# Designing a minibinder for an arrestin-like protein

The target is an arrestin-like N-terminal domain-containing protein from an unclassified Picosynechococcus.

Target sequence: MIDLQLEQSQIALSHTLSGEFTWQPDNPDKEPKSAKVSMAWFTEGRGTRDYQTVVSQSIEPERLLKFRQRPFEFQLAVPYDAPLTYNGHMFRLMWEVEVRIVFPGIFRPKEKVTQIIQVVPH

Starting binder: GVEEEVREFFKQVFGLSDESIEKIVEKLRKEIDEVRNADEGERDKKIDKLVKKMRKLMMEILQ

The predicted pose of the binder on its target:
Amino acid sequence: MIDLQLEQSQIALSHTLSGEFTWQPDNPDKEPKSAKVSMAWFTEGRGTRDYQTVVSQSIEPERLLKFRQRPFEFQLAVPYDAPLTYNGHMFRLMWEVEVRIVFPGIFRPKEKVTQIIQVVPH
Amino acid sequence: GVEEEVREFFKQVFGLSDESIEKIVEKLRKEIDEVRNADEGERDKKIDKLVKKMRKLMMEILQ
């Protein structure tokens, strides 16, 4: 289980979003293969959905295991030239923060959590 | 209308100047006109085509 907490749900361009997560493994015997916290925007509404990761922070499995059951703090910088959140009729542009932990296996089992954020003008 | 929604999208999402917005709208002129002139049965298809091209232009701006 991943519990994600962001310091704020709205952030301006060029600012840094701070947050933390705690991880309590569903299966304590399985060690993670990789982990990442990321910020992405995606489109919703008419047409094909786009999803673009704009910033991410890889977490070494050894660090993740040391922080098991303790808060893992992170900071993600919003690029200056990123698109803003837009809630239009035909087309929406949305943003999220994702924490993803991947485990070994043929089907690449994973744990993930996402939270919607708003990206606003500076 | 449809043209106003296109203009507002690029203005709000990217903060573009009026000059840049006019250039984008001219690139989308055909698709905007097709939506405006479409019969009810065709309008959804024309909107999907417009949105697809808007996406291409958006990705070019982000490049």

All structures here are predicted, and every verdict on binding is computed from them rather than measured.

## Binder helix 1 and the target loop around Tyr86

The first design, F9Q/D44A, gives a predicted loss against the starting binder. Binder Phe9, in helix 1, rests against target Tyr86 and Phe91, while binder Asp44, in helix 3, forms a salt bridge with target Arg46. The mutant cannot be placed reliably on the target. It gives up both an aromatic ring and a complementary charge, and either could matter.

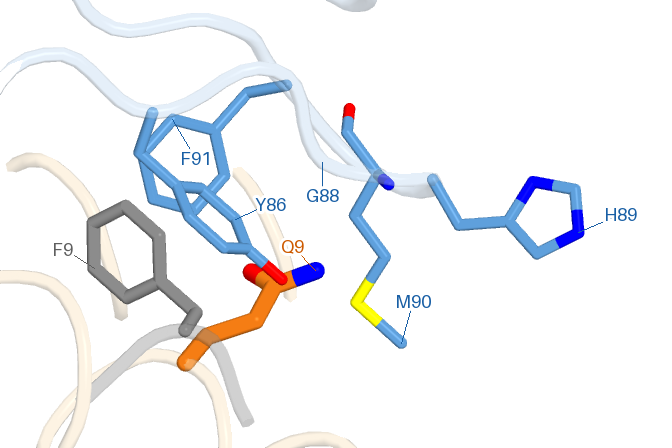
F9Q near target Tyr86 and Phe91, with the old side chain in gray, the new one in orange and target residues in blue. Each close-up shows one of several predicted models, with close polar atoms joined by dashes; the description keeps to bonds found in a majority of the models.

E5Q/F14W also brings a predicted loss. Binder Glu5 hydrogen-bonds to the backbone of target His89 and Met90, and binder Phe14 lies against target Pro83. The new contacts are uncertain, but a neutral amide may hold the backbone less well than a carboxylate, or tryptophan may be too bulky.

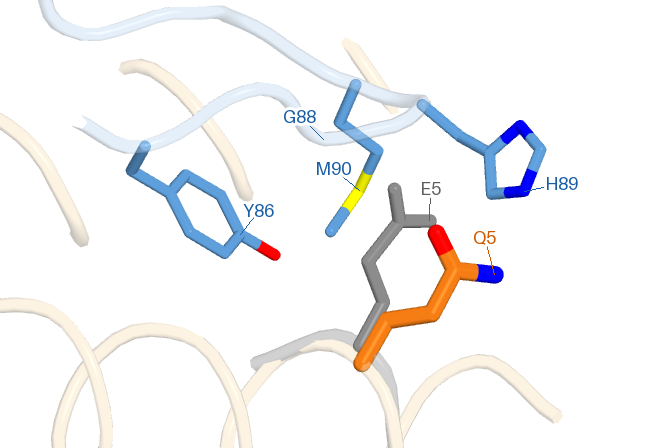
E5Q beside target Gly88, His89 and Met90.

With E8M/F9R, the result is a predicted loss. Binder Glu8 only grazes target Tyr86, so it has less to lose than its neighbor Phe9. No dependable pose emerges, and one plausible cause is the cost of putting a charged arginine among the target's aromatic rings.

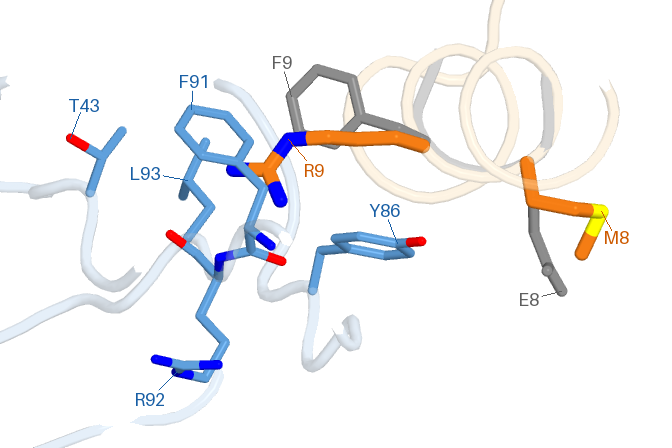
E8M/F9R laid onto the earlier pose, near target Tyr86, Phe91 and Leu93.

A predicted loss follows F14P/L62A. Binder Phe14 and Leu62 both touch target Pro83, and the leucine also reaches target Trp41. Both mutations remove nonpolar surface, and proline may distort the end of helix 1, though the model is too uncertain to show this.

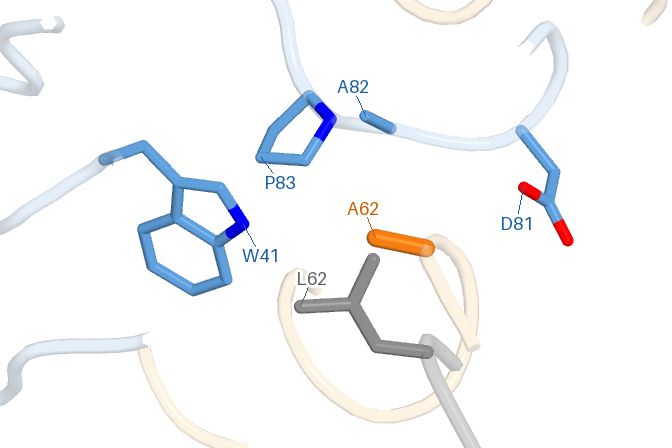
L62A near target Trp41 and Pro83.

Q12Y/F14W comes out as a predicted loss. Binder Gln12 originally leans on target Tyr86, and binder Phe14 on target Pro83. Enlarging both leaves no convincing placement. Tryptophan at position 14 appears in both this design and E5Q/F14W, which makes it suspect without isolating it.

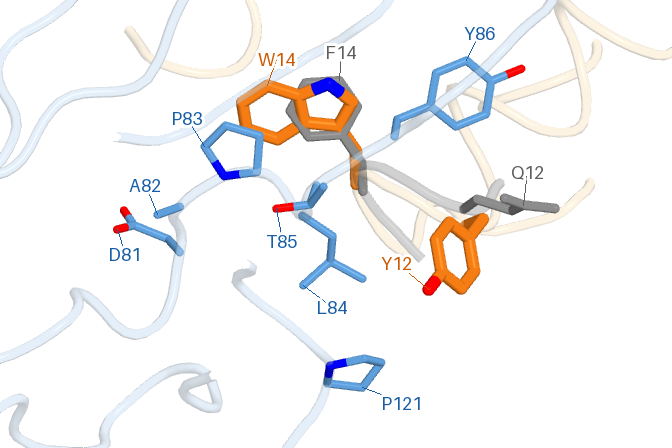
Q12Y/F14W along the target loop from Asp81 to Tyr86.

V13A/E26D yields a predicted gain and becomes the running best, so both mutations carry forward. Binder Ala13 gives up the valine's contacts with target Pro83 and Tyr86 but keeps the backbone-to-backbone hydrogen bond with target Leu84. Binder Glu5 now reaches target Gly88 and binder Phe9 reaches target Leu93, while binder Leu62 leaves target Pro83. A smaller side chain may let helix 1 settle better against the loop. Position 26, in binder helix 2, has no lasting target contact before or after, though an indirect contribution is possible.

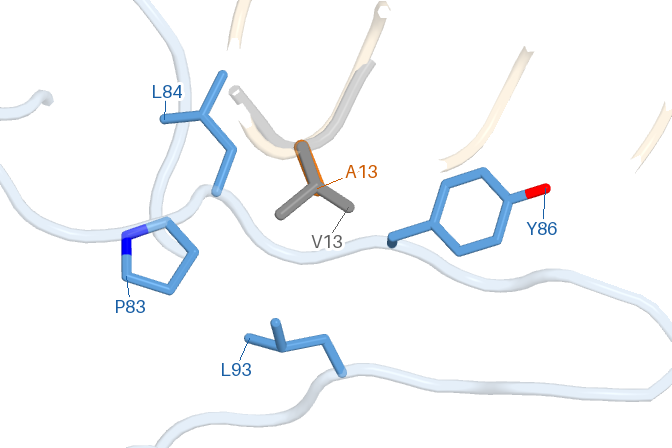
V13A among target Pro83, Leu84, Tyr86 and Leu93.

On this new background, V6W/Q12L produces a predicted loss. Binder Val6 only brushes target Met90, and binder Gln12 sits against target Tyr86. Tryptophan may crowd the loop, or leucine may fit the ring poorly, but without a trustworthy pose the contacts cannot decide.

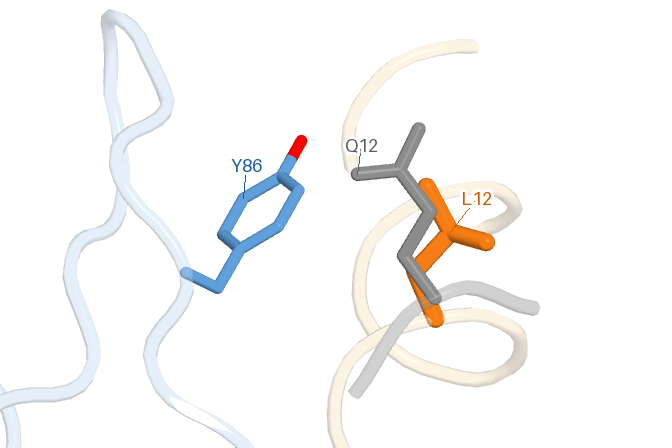
Q12L beside target Tyr86.

For E5G/F9Y, the predicted loss is large. Glycine removes the binder side chain that hydrogen-bonds to the backbone of target His89 and Met90, and it tends to loosen helices. Tyrosine adds a hydroxyl where binder Phe9 meets target Tyr86, Phe91 and Leu93, a setting that may offer it no partner. The resulting arrangement is unresolved.

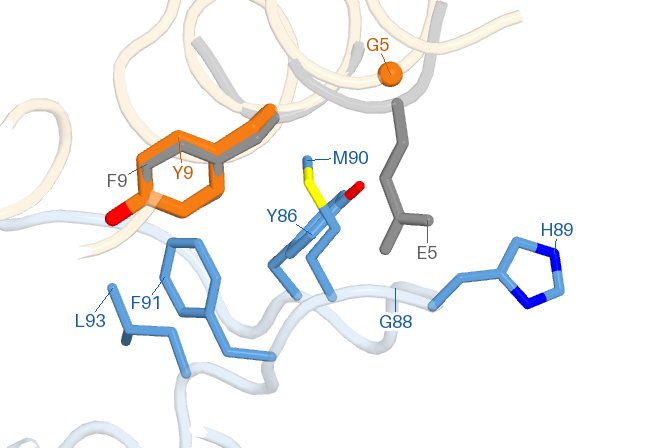
E5G/F9Y with target Tyr86, His89, Met90, Phe91 and Leu93.

## The nonpolar face of binder helices 1 and 3

A13V/M58A leads to a large predicted loss. It restores valine where the binder backbone bonds to target Leu84, and shortens binder Met58, which spans target Trp41, Thr43 and Phe91. The mutant has no reliable pose. Valine is accommodated in the starting binder, so the size of the loss may reflect the combination.

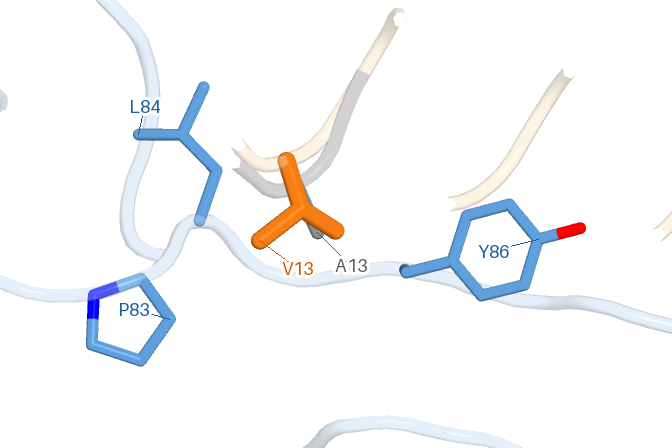
A13V near target Pro83, Leu84 and Tyr86.

Pairing the same reversion differently, as A13V/L50E, gives a predicted loss. Binder Leu50 touches target Met90, and glutamate would bring a charge to that nonpolar contact. Added bulk near target Leu84 may also contribute, but the new geometry is unclear.

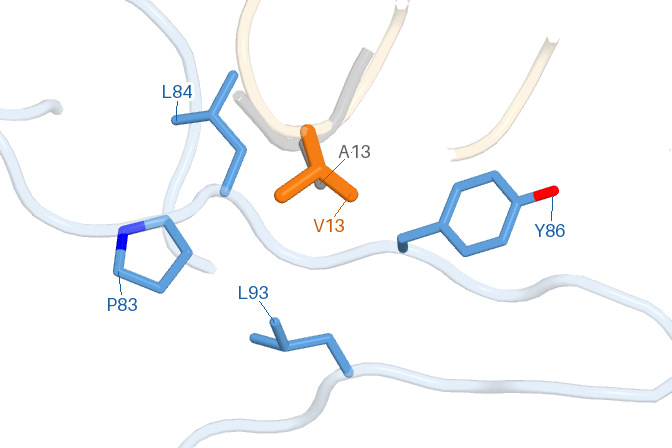
A13V with target Pro83, Leu84, Tyr86 and Leu93.

A large predicted loss accompanies F9Y/L62M. Binder Phe9 again acquires a hydroxyl beside target Tyr86, Phe91 and Leu93, while binder Leu62, on target Trp41, becomes more flexible. Although both mutations look conservative, the binder finds no well-defined position. Both designs containing Tyr9 lose heavily, which suggests that the hydroxyl is unwelcome.

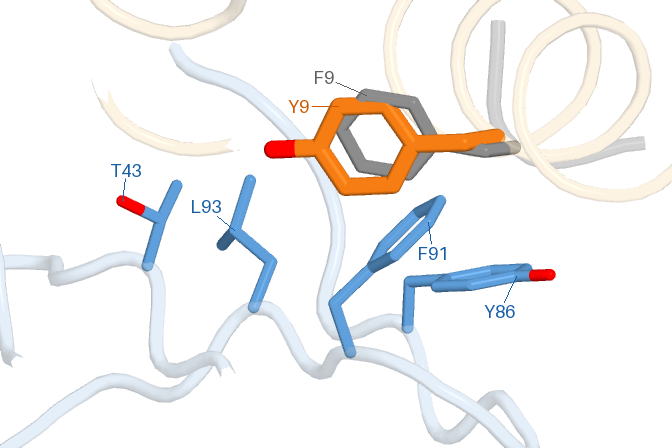
F9Y among target Thr43, Tyr86, Phe91 and Leu93.

E8T/L62K registers a predicted loss. Binder Thr8 makes fuller contact with target Tyr86 than the glutamate does, but binder Lys62 leaves target Trp41 and only skims target Asp81. Elsewhere in helix 3, Met54 gains contact with target Phe91 as binder Arg55 loses it, binder Met58 leaves target Thr43, and the salt bridge from binder Asp48 to target Arg46 breaks. The losses along helix 3 seem to outweigh the additions.

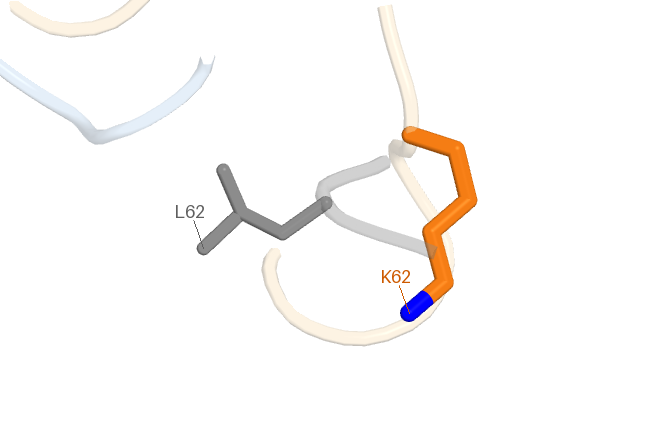
L62K with the old binder laid onto the new pose and no target residue close enough to draw.

The outcome of E8F/M59T is a predicted loss. Binder Glu8 lies at the edge of target Tyr86, and binder Met59 reaches target Gln52. Phenylalanine could in principle pair with the tyrosine ring, but no credible pose supports that. Threonine is shorter than methionine and less suited to a helix, which may be a cost.

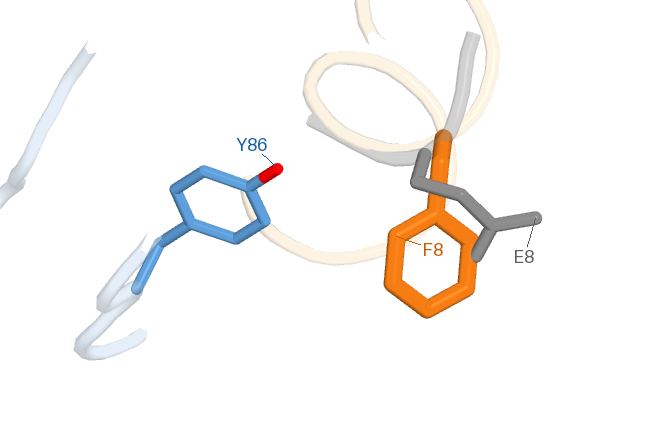
E8F beside target Tyr86.

A13L/L62Q incurs a large predicted loss. Leucine adds bulk where binder Ala13 approaches the backbone of target Leu84, and glutamine puts a polar group where binder Leu62 meets target Trp41. Although the new contacts are unknown, the result fits a preference for a small residue at 13 and leucine at 62.

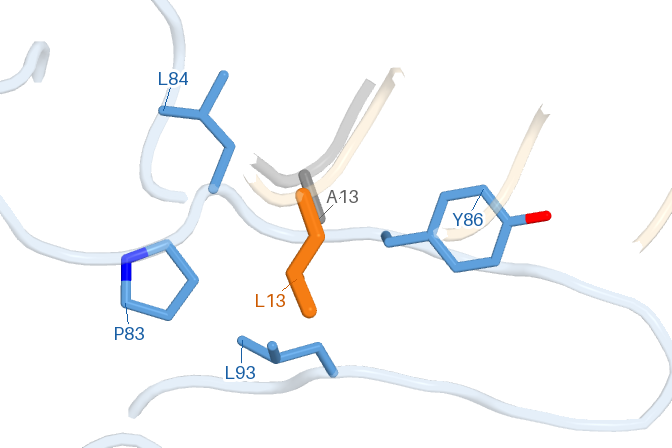
A13L laid onto the earlier pose, near target Pro83, Leu84 and Tyr86.

## The target's charged patch at Arg46 and Asp50

D44L/R55E results in a predicted loss. Binder Leu44 still touches target Arg46 but lacks the aspartate's salt bridge and hydrogen bond. Binder Arg55 pairs with target Asp50 and bonds to the backbone of target Arg46 and Thr48. Its replacement, Glu55, hydrogen-bonds to target Thr43 but puts a negative charge beside that same aspartate. Binder Glu5 and Val6 gain contact with target Phe91 as binder Phe9 loses it. Trading both salt bridges for a likely repulsion offers a reasonable explanation.

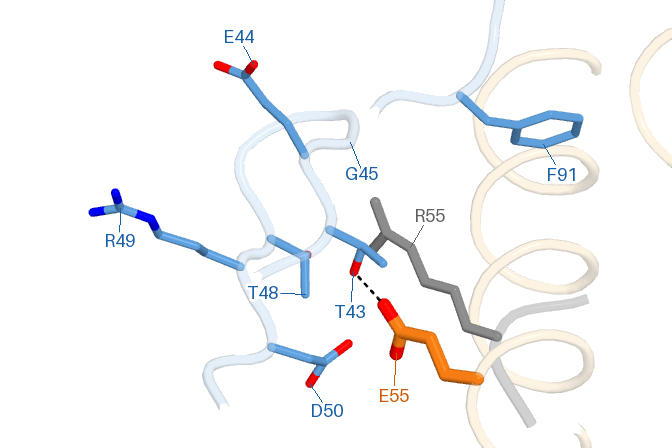
R55E near target Thr43, Thr48 and Asp50.

From E5Y/R55S comes a predicted loss. Binder Glu5 and Arg55 each hydrogen-bond to target backbone, on separate loops. Tyrosine lacks the carboxylate, and serine has neither the reach nor the charge to pair with target Asp50 as arginine does. Either change could explain why the placement becomes uncertain.

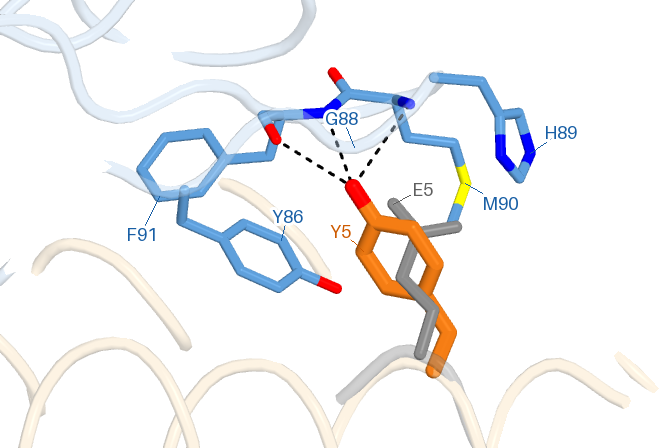
E5Y beside target Gly88, His89, Met90 and Phe91.

## Binder helix 3 and the target strand around Thr43

Q12V/V51L delivers a large predicted gain, and both mutations enter the running best. Binder Val12 keeps the glutamine's contact with target Tyr86, now through a compact nonpolar side chain. Binder Val51 touches target Arg46, Met90 and Phe91, whereas the longer Leu51 keeps the phenylalanine and reaches target Thr43 and Glu44. Binder Glu5 gains target Tyr86 and, along with binder Val6, target Phe91.

Meanwhile, binder Asp48 loses its salt bridge to target Arg46, and binder Arg55 lets go of target Thr48. Better nonpolar packing appears to outweigh these polar contacts, though neither mutation can be credited alone.

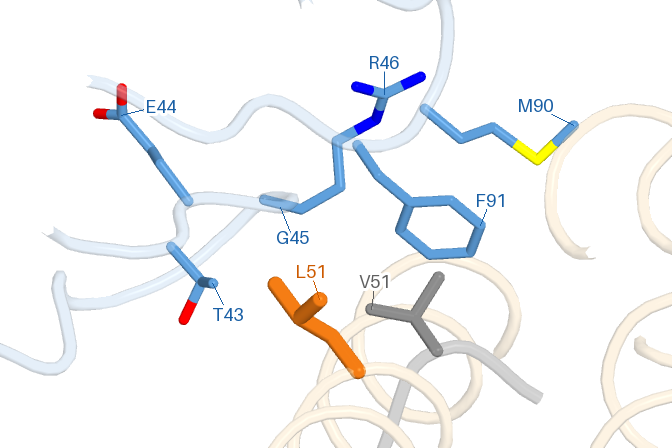
V51L among target Thr43, Glu44, Arg46, Met90 and Phe91.

With R43K/M58A, there is a predicted gain, and both mutations are kept. Binder position 43 makes no persistent target contact as arginine or lysine. Binder Ala58 gives up the methionine's contacts with target Trp41 and Thr43, while binder Phe14 gains target Leu93. These contacts do not fully explain the result. M58A also appears in the large loss with A13V, so its effect may depend on the surrounding residues.

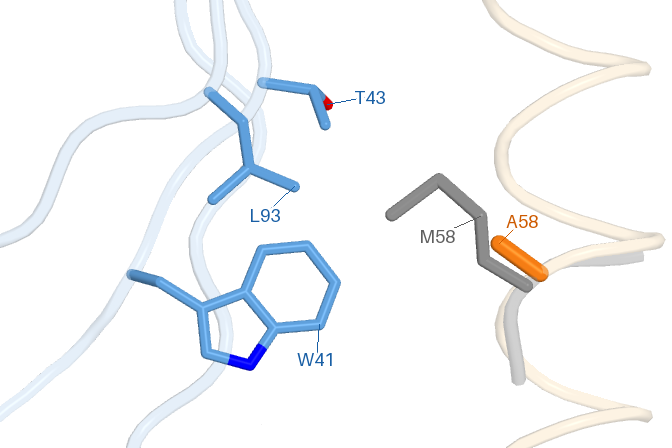
M58A near target Trp41, Thr43 and Leu93.

## What the target wants from a binder

The best design overall carries Q12V/V13A/E26D/R43K/V51L/M58A. It has a confidently modelled interface and shows a large predicted gain over the start.

Final binder: GVEEEVREFFKVAFGLSDESIEKIVDKLRKEIDEVRNADEGEKDKKIDKLLKKMRKLAMEILQ

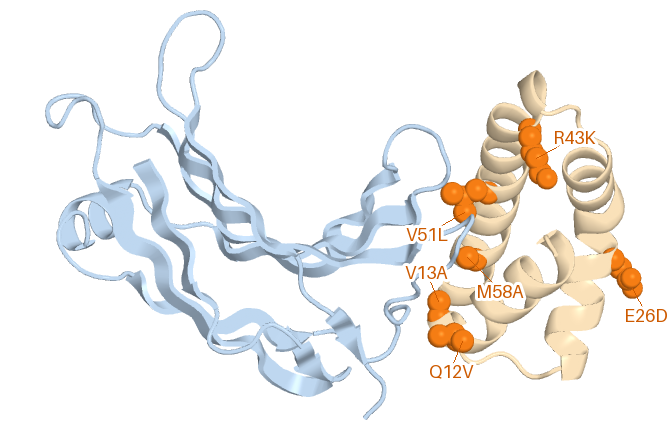
The final complex, with the target in pale blue, the binder in pale orange and side chains that differ from the start as orange spheres.

In binder helix 1, the predictions favor glutamate at 5 to hydrogen-bond with the target backbone from His89 to Phe91. They favor phenylalanine at 9, against target Tyr86 and Leu93, and at 14, against target Pro83 and Leu93. Compact residues fit between them: valine at 12 on target Tyr86, and alanine at 13, whose backbone bonds to target Leu84.

In binder helix 3, they favor leucine at 51, which joins Ile47, Leu50 and Met54 around target Phe91. Binder Asp44 and Arg55 supply the charges that complement target Arg46 and Asp50, and binder Met59 covers target Trp41 and Gln52. Position 58 can be small in this setting.

The predictions disfavor designs that put polar groups at binder position 9, enlarge 13, replace Glu5, Phe14 or Leu62, or remove the positive charge at 55. Because the mutations all come in pairs, these preferences remain inferences, strongest where several designs agree.